Side-chain edits in a nanobody against an NAD(P)H-binding protein

The target was an NAD(P)H-binding protein from an Actinomycetes bacterium. All structures and effects on binding described here were computed, not measured.

Target sequence: MSDSFNEGVRMSRIVVFGGSGYAGQHIVAEAVKRGHEVTSVTRSEPATPVVGAQHVTGSIYDAELLAQLSLDADVFLSSVPSHSGGQQLPSALPHLVEICIKHGIRFGVIGGAGSLLVEEGGLELRVAFADVLPAESMPEINTHAELLQDLRDTPSEFDWFFLSPALAFGAHVPGEHLHVYRIGGDVMLKDAEGNSAISGTDFADAVLDELEHHTHRRARFSVAY

Starting nanobody: QLQLVESGGGLVQAGGSLRLSCTASGSTFVMGWFRQGPGKEREFVASINSILGITYYADSVKGRFTISRDNAKNTLYLQMNSLKSEDTAVYYCAAIDYMGAGGEFKHWGKGTRVTVSS

Folding the sequences together gives this model.
Amino acid sequence: MSDSFNEGVRMSRIVVFGGSGYAGQHIVAEAVKRGHEVTSVTRSEPATPVVGAQHVTGSIYDAELLAQLSLDADVFLSSVPSHSGGQQLPSALPHLVEICIKHGIRFGVIGGAGSLLVEEGGLELRVAFADVLPAESMPEINTHAELLQDLRDTPSEFDWFFLSPALAFGAHVPGEHLHVYRIGGDVMLKDAEGNSAISGTDFADAVLDELEHHTHRRARFSVAY
Amino acid sequence: QLQLVESGGGLVQAGGSLRLSCTASGSTFVMGWFRQGPGKEREFVASINSILGITYYADSVKGRFTISRDNAKNTLYLQMNSLKSEDTAVYYCAAIDYMGAGGEFKHWGKGTRVTVSS
Repeated sequence: MSDSFNEGVRMSRIVVFGGSGYAGQHIVAEAVKRGHEVTSVTRSEPATPVVGAQHVTGSIYDAELLAQLSLDADVFLSSVPSHSGGQQLPSALPHLVEICIKHGIRFGVIGGAGSLLVEEGGLELRVAFADVLPAESMPEINTHAELLQDLRDTPSEFDWFFLSPALAFGAHVPGEHLHVYRIGGDVMLKDAEGNSAISGTDFADAVLDELEHHTHRRARFSVAY
Repeated sequence: QLQLVESGGGLVQAGGSLRLSCTASGSTFVMGWFRQGPGKEREFVASINSILGITYYADSVKGRFTISRDNAKNTLYLQMNSLKSEDTAVYYCAAIDYMGAGGEFKHWGKGTRVTVSS
């Protein structure tokens, strides 16, 4: 129902790394739609830039760029692969921790589903389904899982979250905007038919709802229908 | 580099059936079918993932088309029943070989042509 705080558009200054990727483009578009000040950082100029967002060509691994962006940011959000061009997100984390703590910046990661448990007390997806997952993708999947543990080991002052999507997430999922989703923890959310899915647009709703409400601190959570 | 090879296209009468196949050169996370009709943009038809076998269908084909895969053979199938003239298109096999936030159909076959005559 209506919010009792009579909040208008709350402006945050959000930097999205990987803003032209599948998840990133939806997140940038939703953030602009909600009236946030959005900077999309990509390694190359996007073919279809989001109207209303600022674009910067650069990398989450570029310490000078991070220093520049940190002067006017409330949130750094990573929507990049955990591996890119011989670099890995865990290698960037010490510097991200330092600069985010220094400037009071919240750090969010659009993580993978591979570290979600198939069921309570069970195996992680990446272990349970290792035989059917493409071997070429396993370093990416495993590095996102490693990053989650690295985040848990950071100083308590580092305000982070790691948002795992549903198992079915990407261009193969219909692009509906239903304005509903469920929130889970470490166990993969499944519907009554045993499916685990979310559209890119509803996932972006979940990201922006979290940025606005700040309900998870130093935690992994997951979303699905 | 992952390669996808379609087969099974051809000429069929309206109301008929056809089965398409796509063989992948390696493991994939998601395989799917897209199609491009005369003068139209390429559109999604159906997909299936390798983990839970979750399937998605475009509304225009629900109830008529069935997607399946044989993981042992790295082969994707599309059973097309009750074919209509608007199903005439080049059908492309596509794959996602990456599980995660950035999963995209990056691998494409050359296509196989389906013509539905009235």

Residues are numbered sequentially along each chain, without an antibody scheme. In the starting model, the nanobody's Val30, Ile96 and Phe105 gathered around target His172, whose backbone formed a hydrogen bond with binder Ser47. Binder Ile51 lay against the target's hydrophobic Phe129, Leu133 and Leu167, while binder Asp97, Tyr98 and Met99 met a target helix carrying Glu136, Ser137, Glu140 and Ile141. Each candidate was made from, and compared with, the current lead, initially this design.

1. Y56N replaced a tyrosine that rested on target Ala168, Val173 and Pro174. Predicted binding was reduced, and the edit was dropped. Asparagine only grazed Ala168, probably being too short and polar to cover this nonpolar stretch of loop.

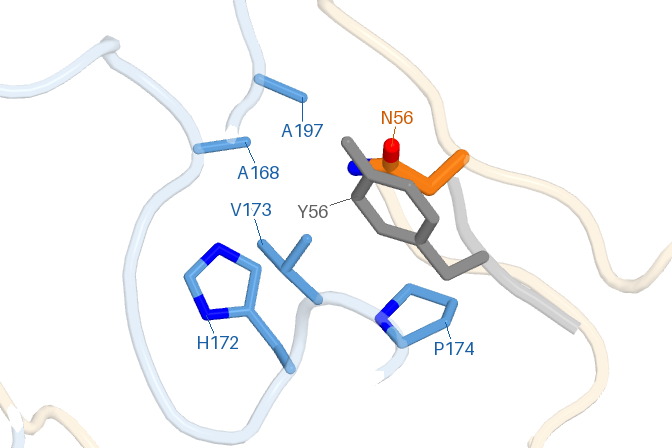
Y56N, with the old side chain in gray, the new one in orange and target residues, including Ala168, Val173 and Pro174, in blue. Dashes in these pictures mark polar contacts in a single prediction; the description keeps to bonds found in a majority of the models.

2. V30L lengthened a side chain in contact with target His172. The candidate came out behind in the prediction, so valine stayed. The model gave no reliable placement, leaving crowding around the histidine as only a guess.

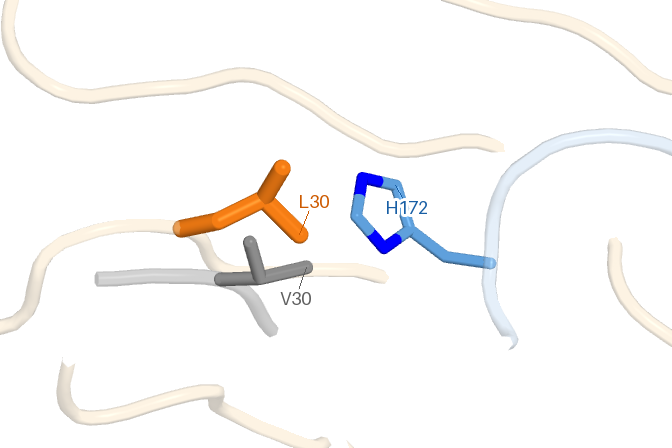
V30L beside target His172.

3. G102F put an aromatic ring where glycine had only brushed target Tyr22. Predicted affinity was higher, and this became the current lead. The phenylalanine settled against target Val80 and Pro81. Covering these nonpolar loop residues likely outweighed the loss of binder Tyr56's contact with target Ala168.

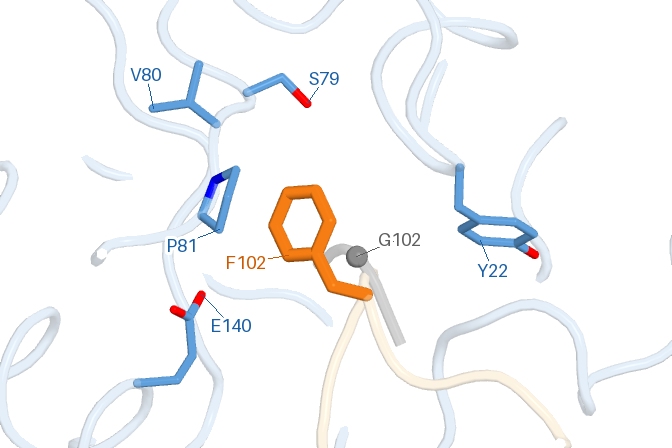
G102F with target Tyr22, Val80, Pro81 and Glu140.

4. S27W swapped a serine, by then in faint contact with target Val132 and Pro134, for tryptophan. The result was a large predicted loss, and serine was retained. No dependable pose emerged to explain it, though there may have been too little room for the indole.

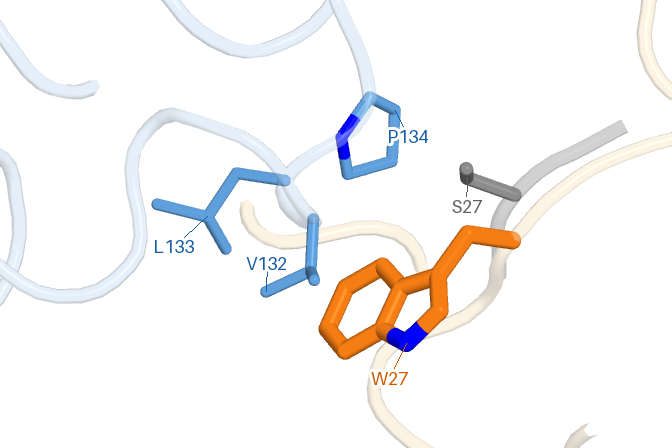
S27W near target Val132, Leu133 and Pro134.

5. D97L removed an aspartate that sat near the like charge of target Glu136 and made a backbone hydrogen bond to target Ser137. The edit was predicted to stabilize the complex and was carried forward. Leucine leaned on target Pro134, plausibly replacing repulsion with nonpolar packing. Elsewhere, binder Phe102 gained target Ser79 and Glu140, while binder Tyr98 let go of Glu140 and binder Phe29 left Pro134.

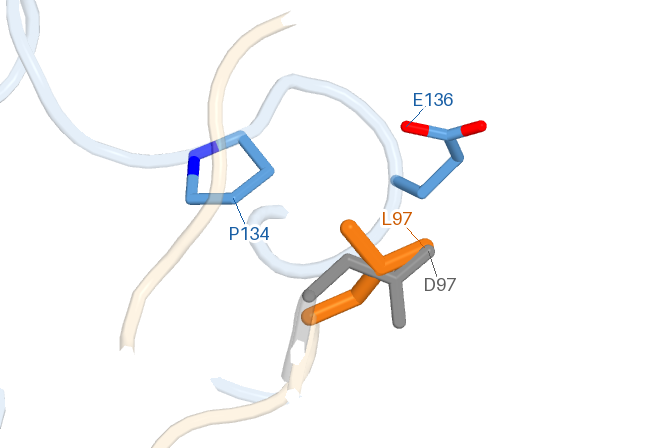
D97L with target Pro134 and Glu136.

6. F105H exchanged the phenyl ring lying against target His172 for an imidazole. Predicted binding was sharply reduced, and the current lead stood. The new histidine found no stable partner, and other contacts shifted, with binder Met99 losing target Leu125. A smaller, more polar ring apparently could not hold this part of the interface in place.

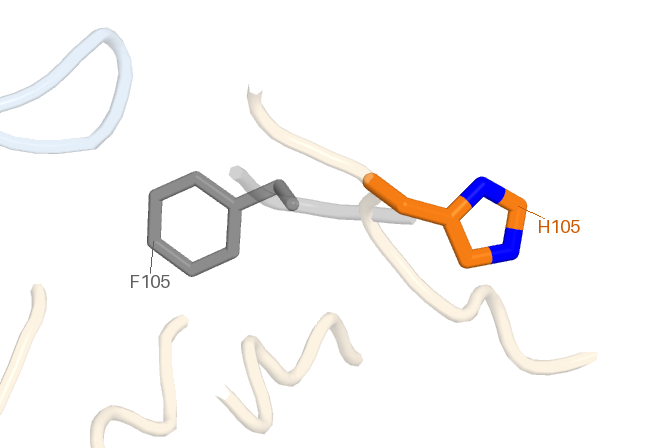
F105H, with the old binder laid onto the new pose.

7. F102L altered the residue that now touched target Ser79, Val80, Pro81 and Glu140. Predicted binding was essentially unchanged, and phenylalanine was kept. Leucine still reached Pro81 and Glu140, suggesting that hydrophobic bulk mattered more here than aromaticity.

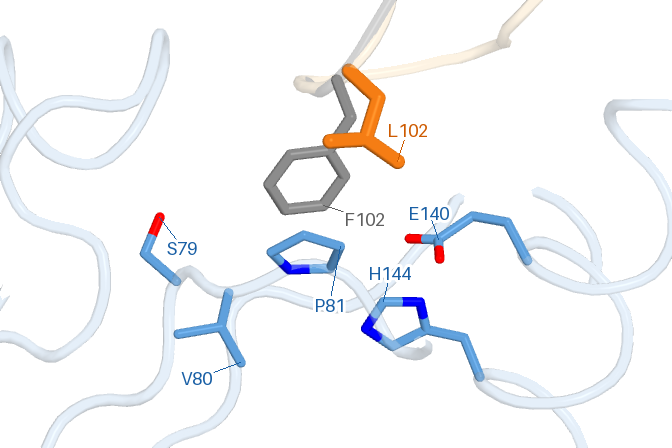
F102L among target Ser79, Val80, Pro81 and Glu140.

8. F102S put a small polar residue in place of that same ring, between the target's Pro81 loop and Glu140. This candidate came out far behind in the prediction and was discarded. Serine made no lasting contact, and binder Met99 and Ala101 lost target Leu125 and Phe169, respectively. That fitted a need for a sizeable nonpolar group at position 102.

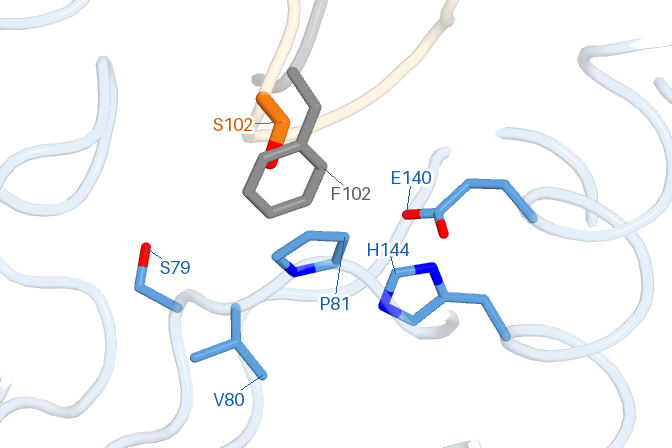
F102S with target Ser79, Val80, Pro81 and Glu140.

9. A101P changed an alanine that sat against target Phe169. Predicted affinity was lower, so alanine remained. Proline touched Phe169 too, and the contacts therefore did not explain the result. Its restricted backbone may have suited the binder's loop poorly.

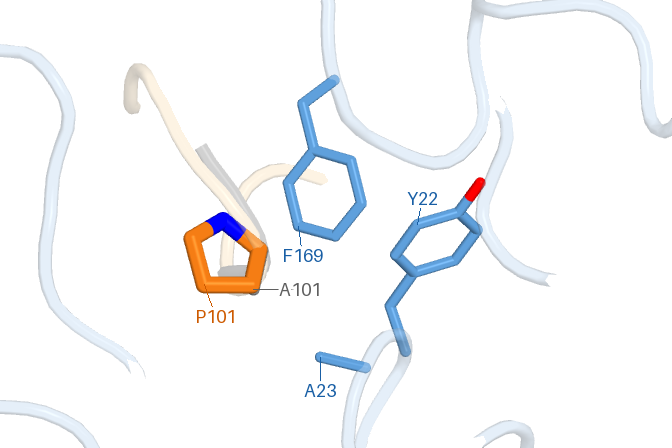
A101P near target Tyr22, Ala23 and Phe169.

10. I54L moved the branch point of a side chain touching target Asn195. The candidate finished about level in the prediction and was not adopted. Leucine kept that contact, and binder Ile51 picked up target Val132. Either isomer seemed to fill the spot adequately.

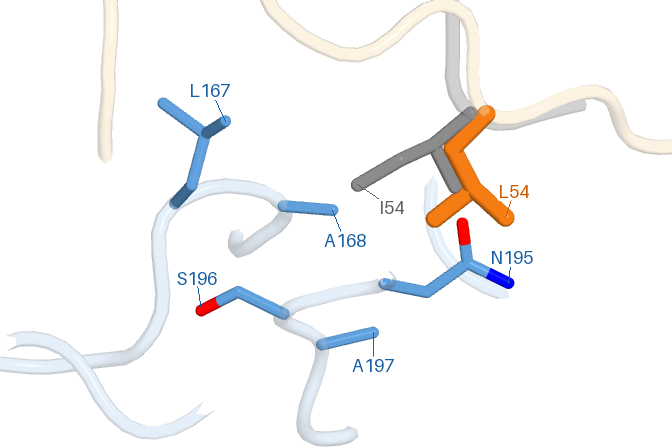
I54L alongside target Leu167, Ala168 and Asn195.

11. L97P replaced the leucine resting on target Pro134. It was predicted to destabilize the complex strongly and was set aside. Proline lost that packing, although the backbone hydrogen bond to target Ser137 returned, as did binder Phe29's contact with Pro134. Being uncharged was evidently not enough at this position; leucine's reach or backbone freedom probably counted as well.

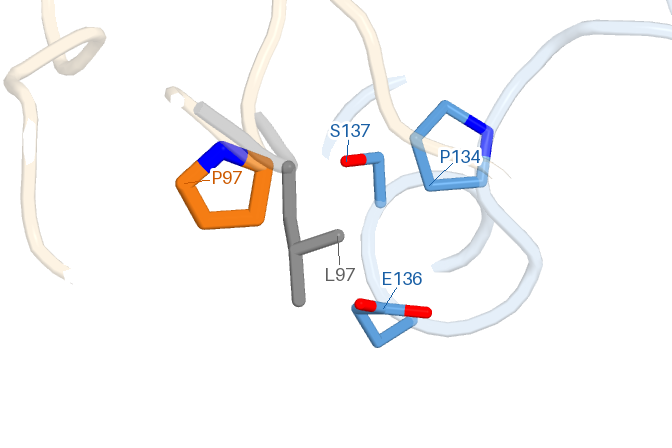
L97P with target Pro134, Glu136 and Ser137.

12. M99L/F102D changed both the methionine on target Leu125 and Ile141 and the phenylalanine on target Ser79, Val80, Pro81 and Glu140. A large predicted loss followed, and neither edit was kept. Binder Leu99 held only Ile141, while Asp102 had no consistent contact. An acid near Glu140 was a plausible culprit, especially given the serine result, but the two effects could not be separated.

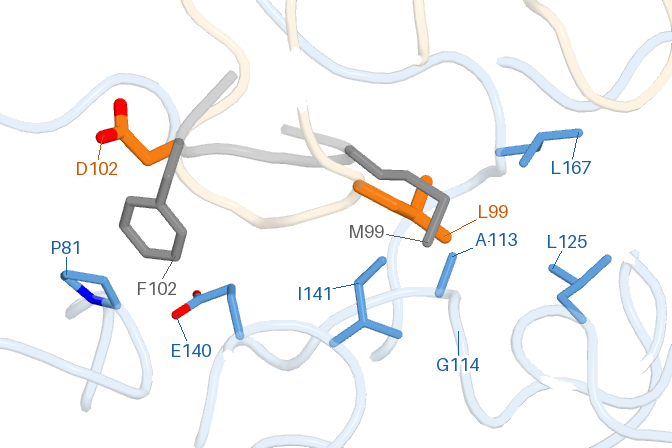
M99L/F102D with target Pro81, Leu125, Glu140 and Ile141.

13. I51H introduced histidine where isoleucine nestled among target Phe129, Leu133 and Leu167. Predicted affinity was much lower, leaving the current lead in place. The variant could not be positioned with confidence, but a polar ring was probably a poor match for this greasy patch.

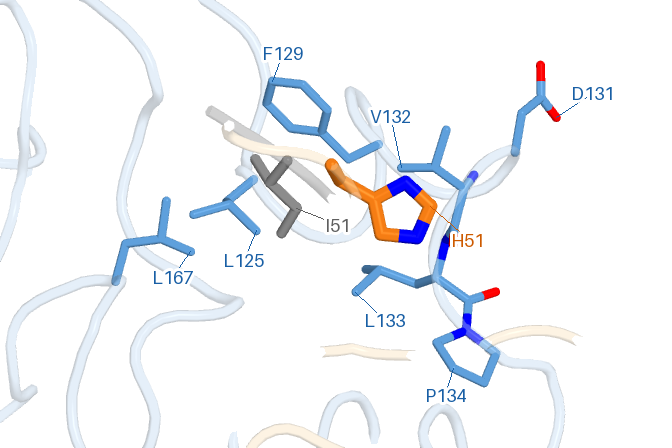
I51H laid onto the earlier design's pose, near target Phe129, Leu133 and Leu167.

14. L52G/F105Y removed a side chain touching target Leu167 and added a hydroxyl to the ring on target His172. Predicted binding was improved, and both edits entered the current lead. Binder Gly52 merely skimmed target Asn195, Tyr105 stayed against His172, and binder Asn49 gained a hydrogen bond to that histidine. Binder Phe102 lost target Ser79. Glycine may have let its loop settle differently, but neither edit was tested alone.

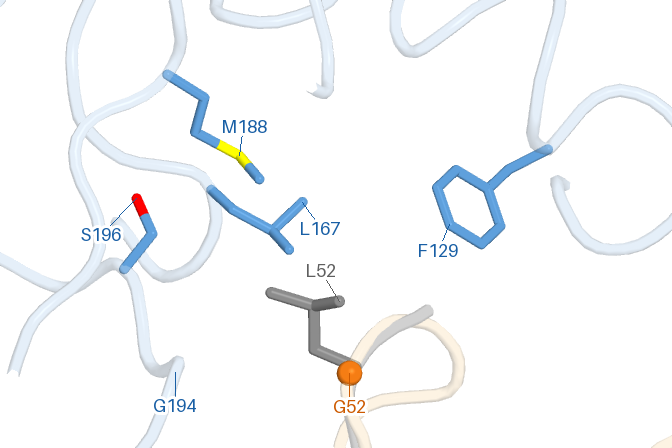
L52G with target Phe129, Leu167 and Met188.

15. N49Q/A101R lengthened the asparagine hydrogen-bonded to target His172 and replaced the alanine on target Phe169. The pair came out behind in the prediction and was not kept. Binder Gln49 preserved the hydrogen bond and also touched target Ala168. Binder Arg101 left Phe169, forming a salt bridge with target Glu140 and hydrogen bonds to target His144 and the backbones of Tyr22, Ala23, Ile110 and Gly111. These added contacts did not explain the loss. Stripping water from arginine may have cost more than they repaid, though either edit could have been responsible.

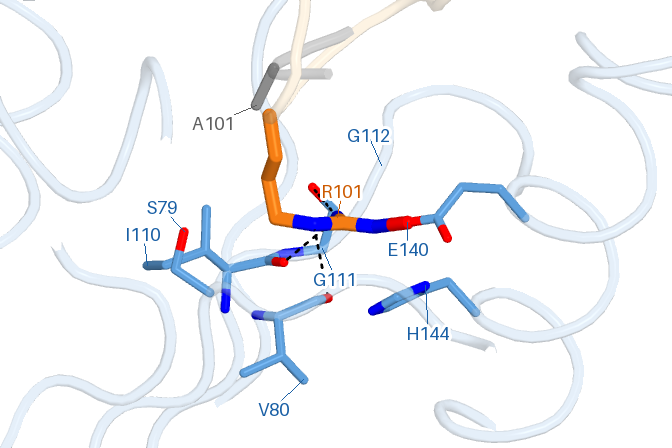
A101R among target Ile110, Gly111, Glu140 and His144.

The best design overall was candidate 14, carrying L52G/D97L/G102F/F105Y. It came out far ahead of the start in the prediction, with a confidently modelled interface.

Final nanobody: QLQLVESGGGLVQAGGSLRLSCTASGSTFVMGWFRQGPGKEREFVASINSIGGITYYADSVKGRFTISRDNAKNTLYLQMNSLKSEDTAVYYCAAILYMGAFGEYKHWGKGTRVTVSS

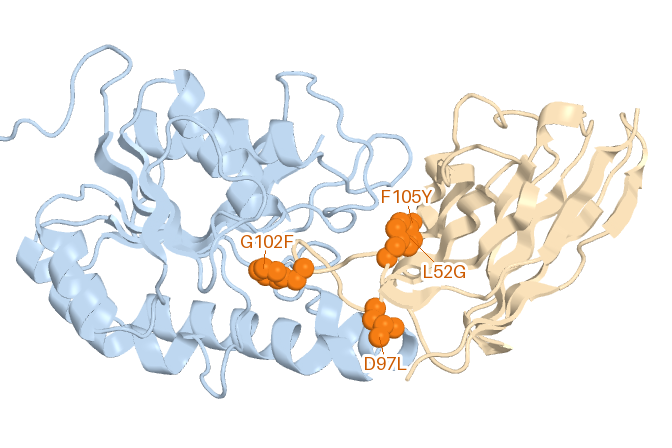
The whole final complex, with the target in pale blue, the binder in pale orange and side chains that differ from the start as orange spheres.

For this target, the predictions favored well-fitted nonpolar contacts. On the binder, that meant phenylalanine or leucine at 102 against target Pro81, leucine at 97 against target Pro134, and isoleucine at 51 in the target's Phe129, Leu133 and Leu167 patch. Around the target's His172 loop, they favored valine at 30, tyrosine at 56 and a six-membered aromatic ring at 105. The best combination paired binder Tyr105 with Gly52, with Asn49 hydrogen-bonding to the target histidine. Position 54 accepted either isoleucine or leucine.

The predictions argued against the polar replacements tried at 51, 56, 102 and 105, extra bulk at 27 or 30, proline at 97 or 101, and acidic residues facing the target's Glu136 and Glu140 helix. A richer set of polar contacts did not by itself bring a predicted gain.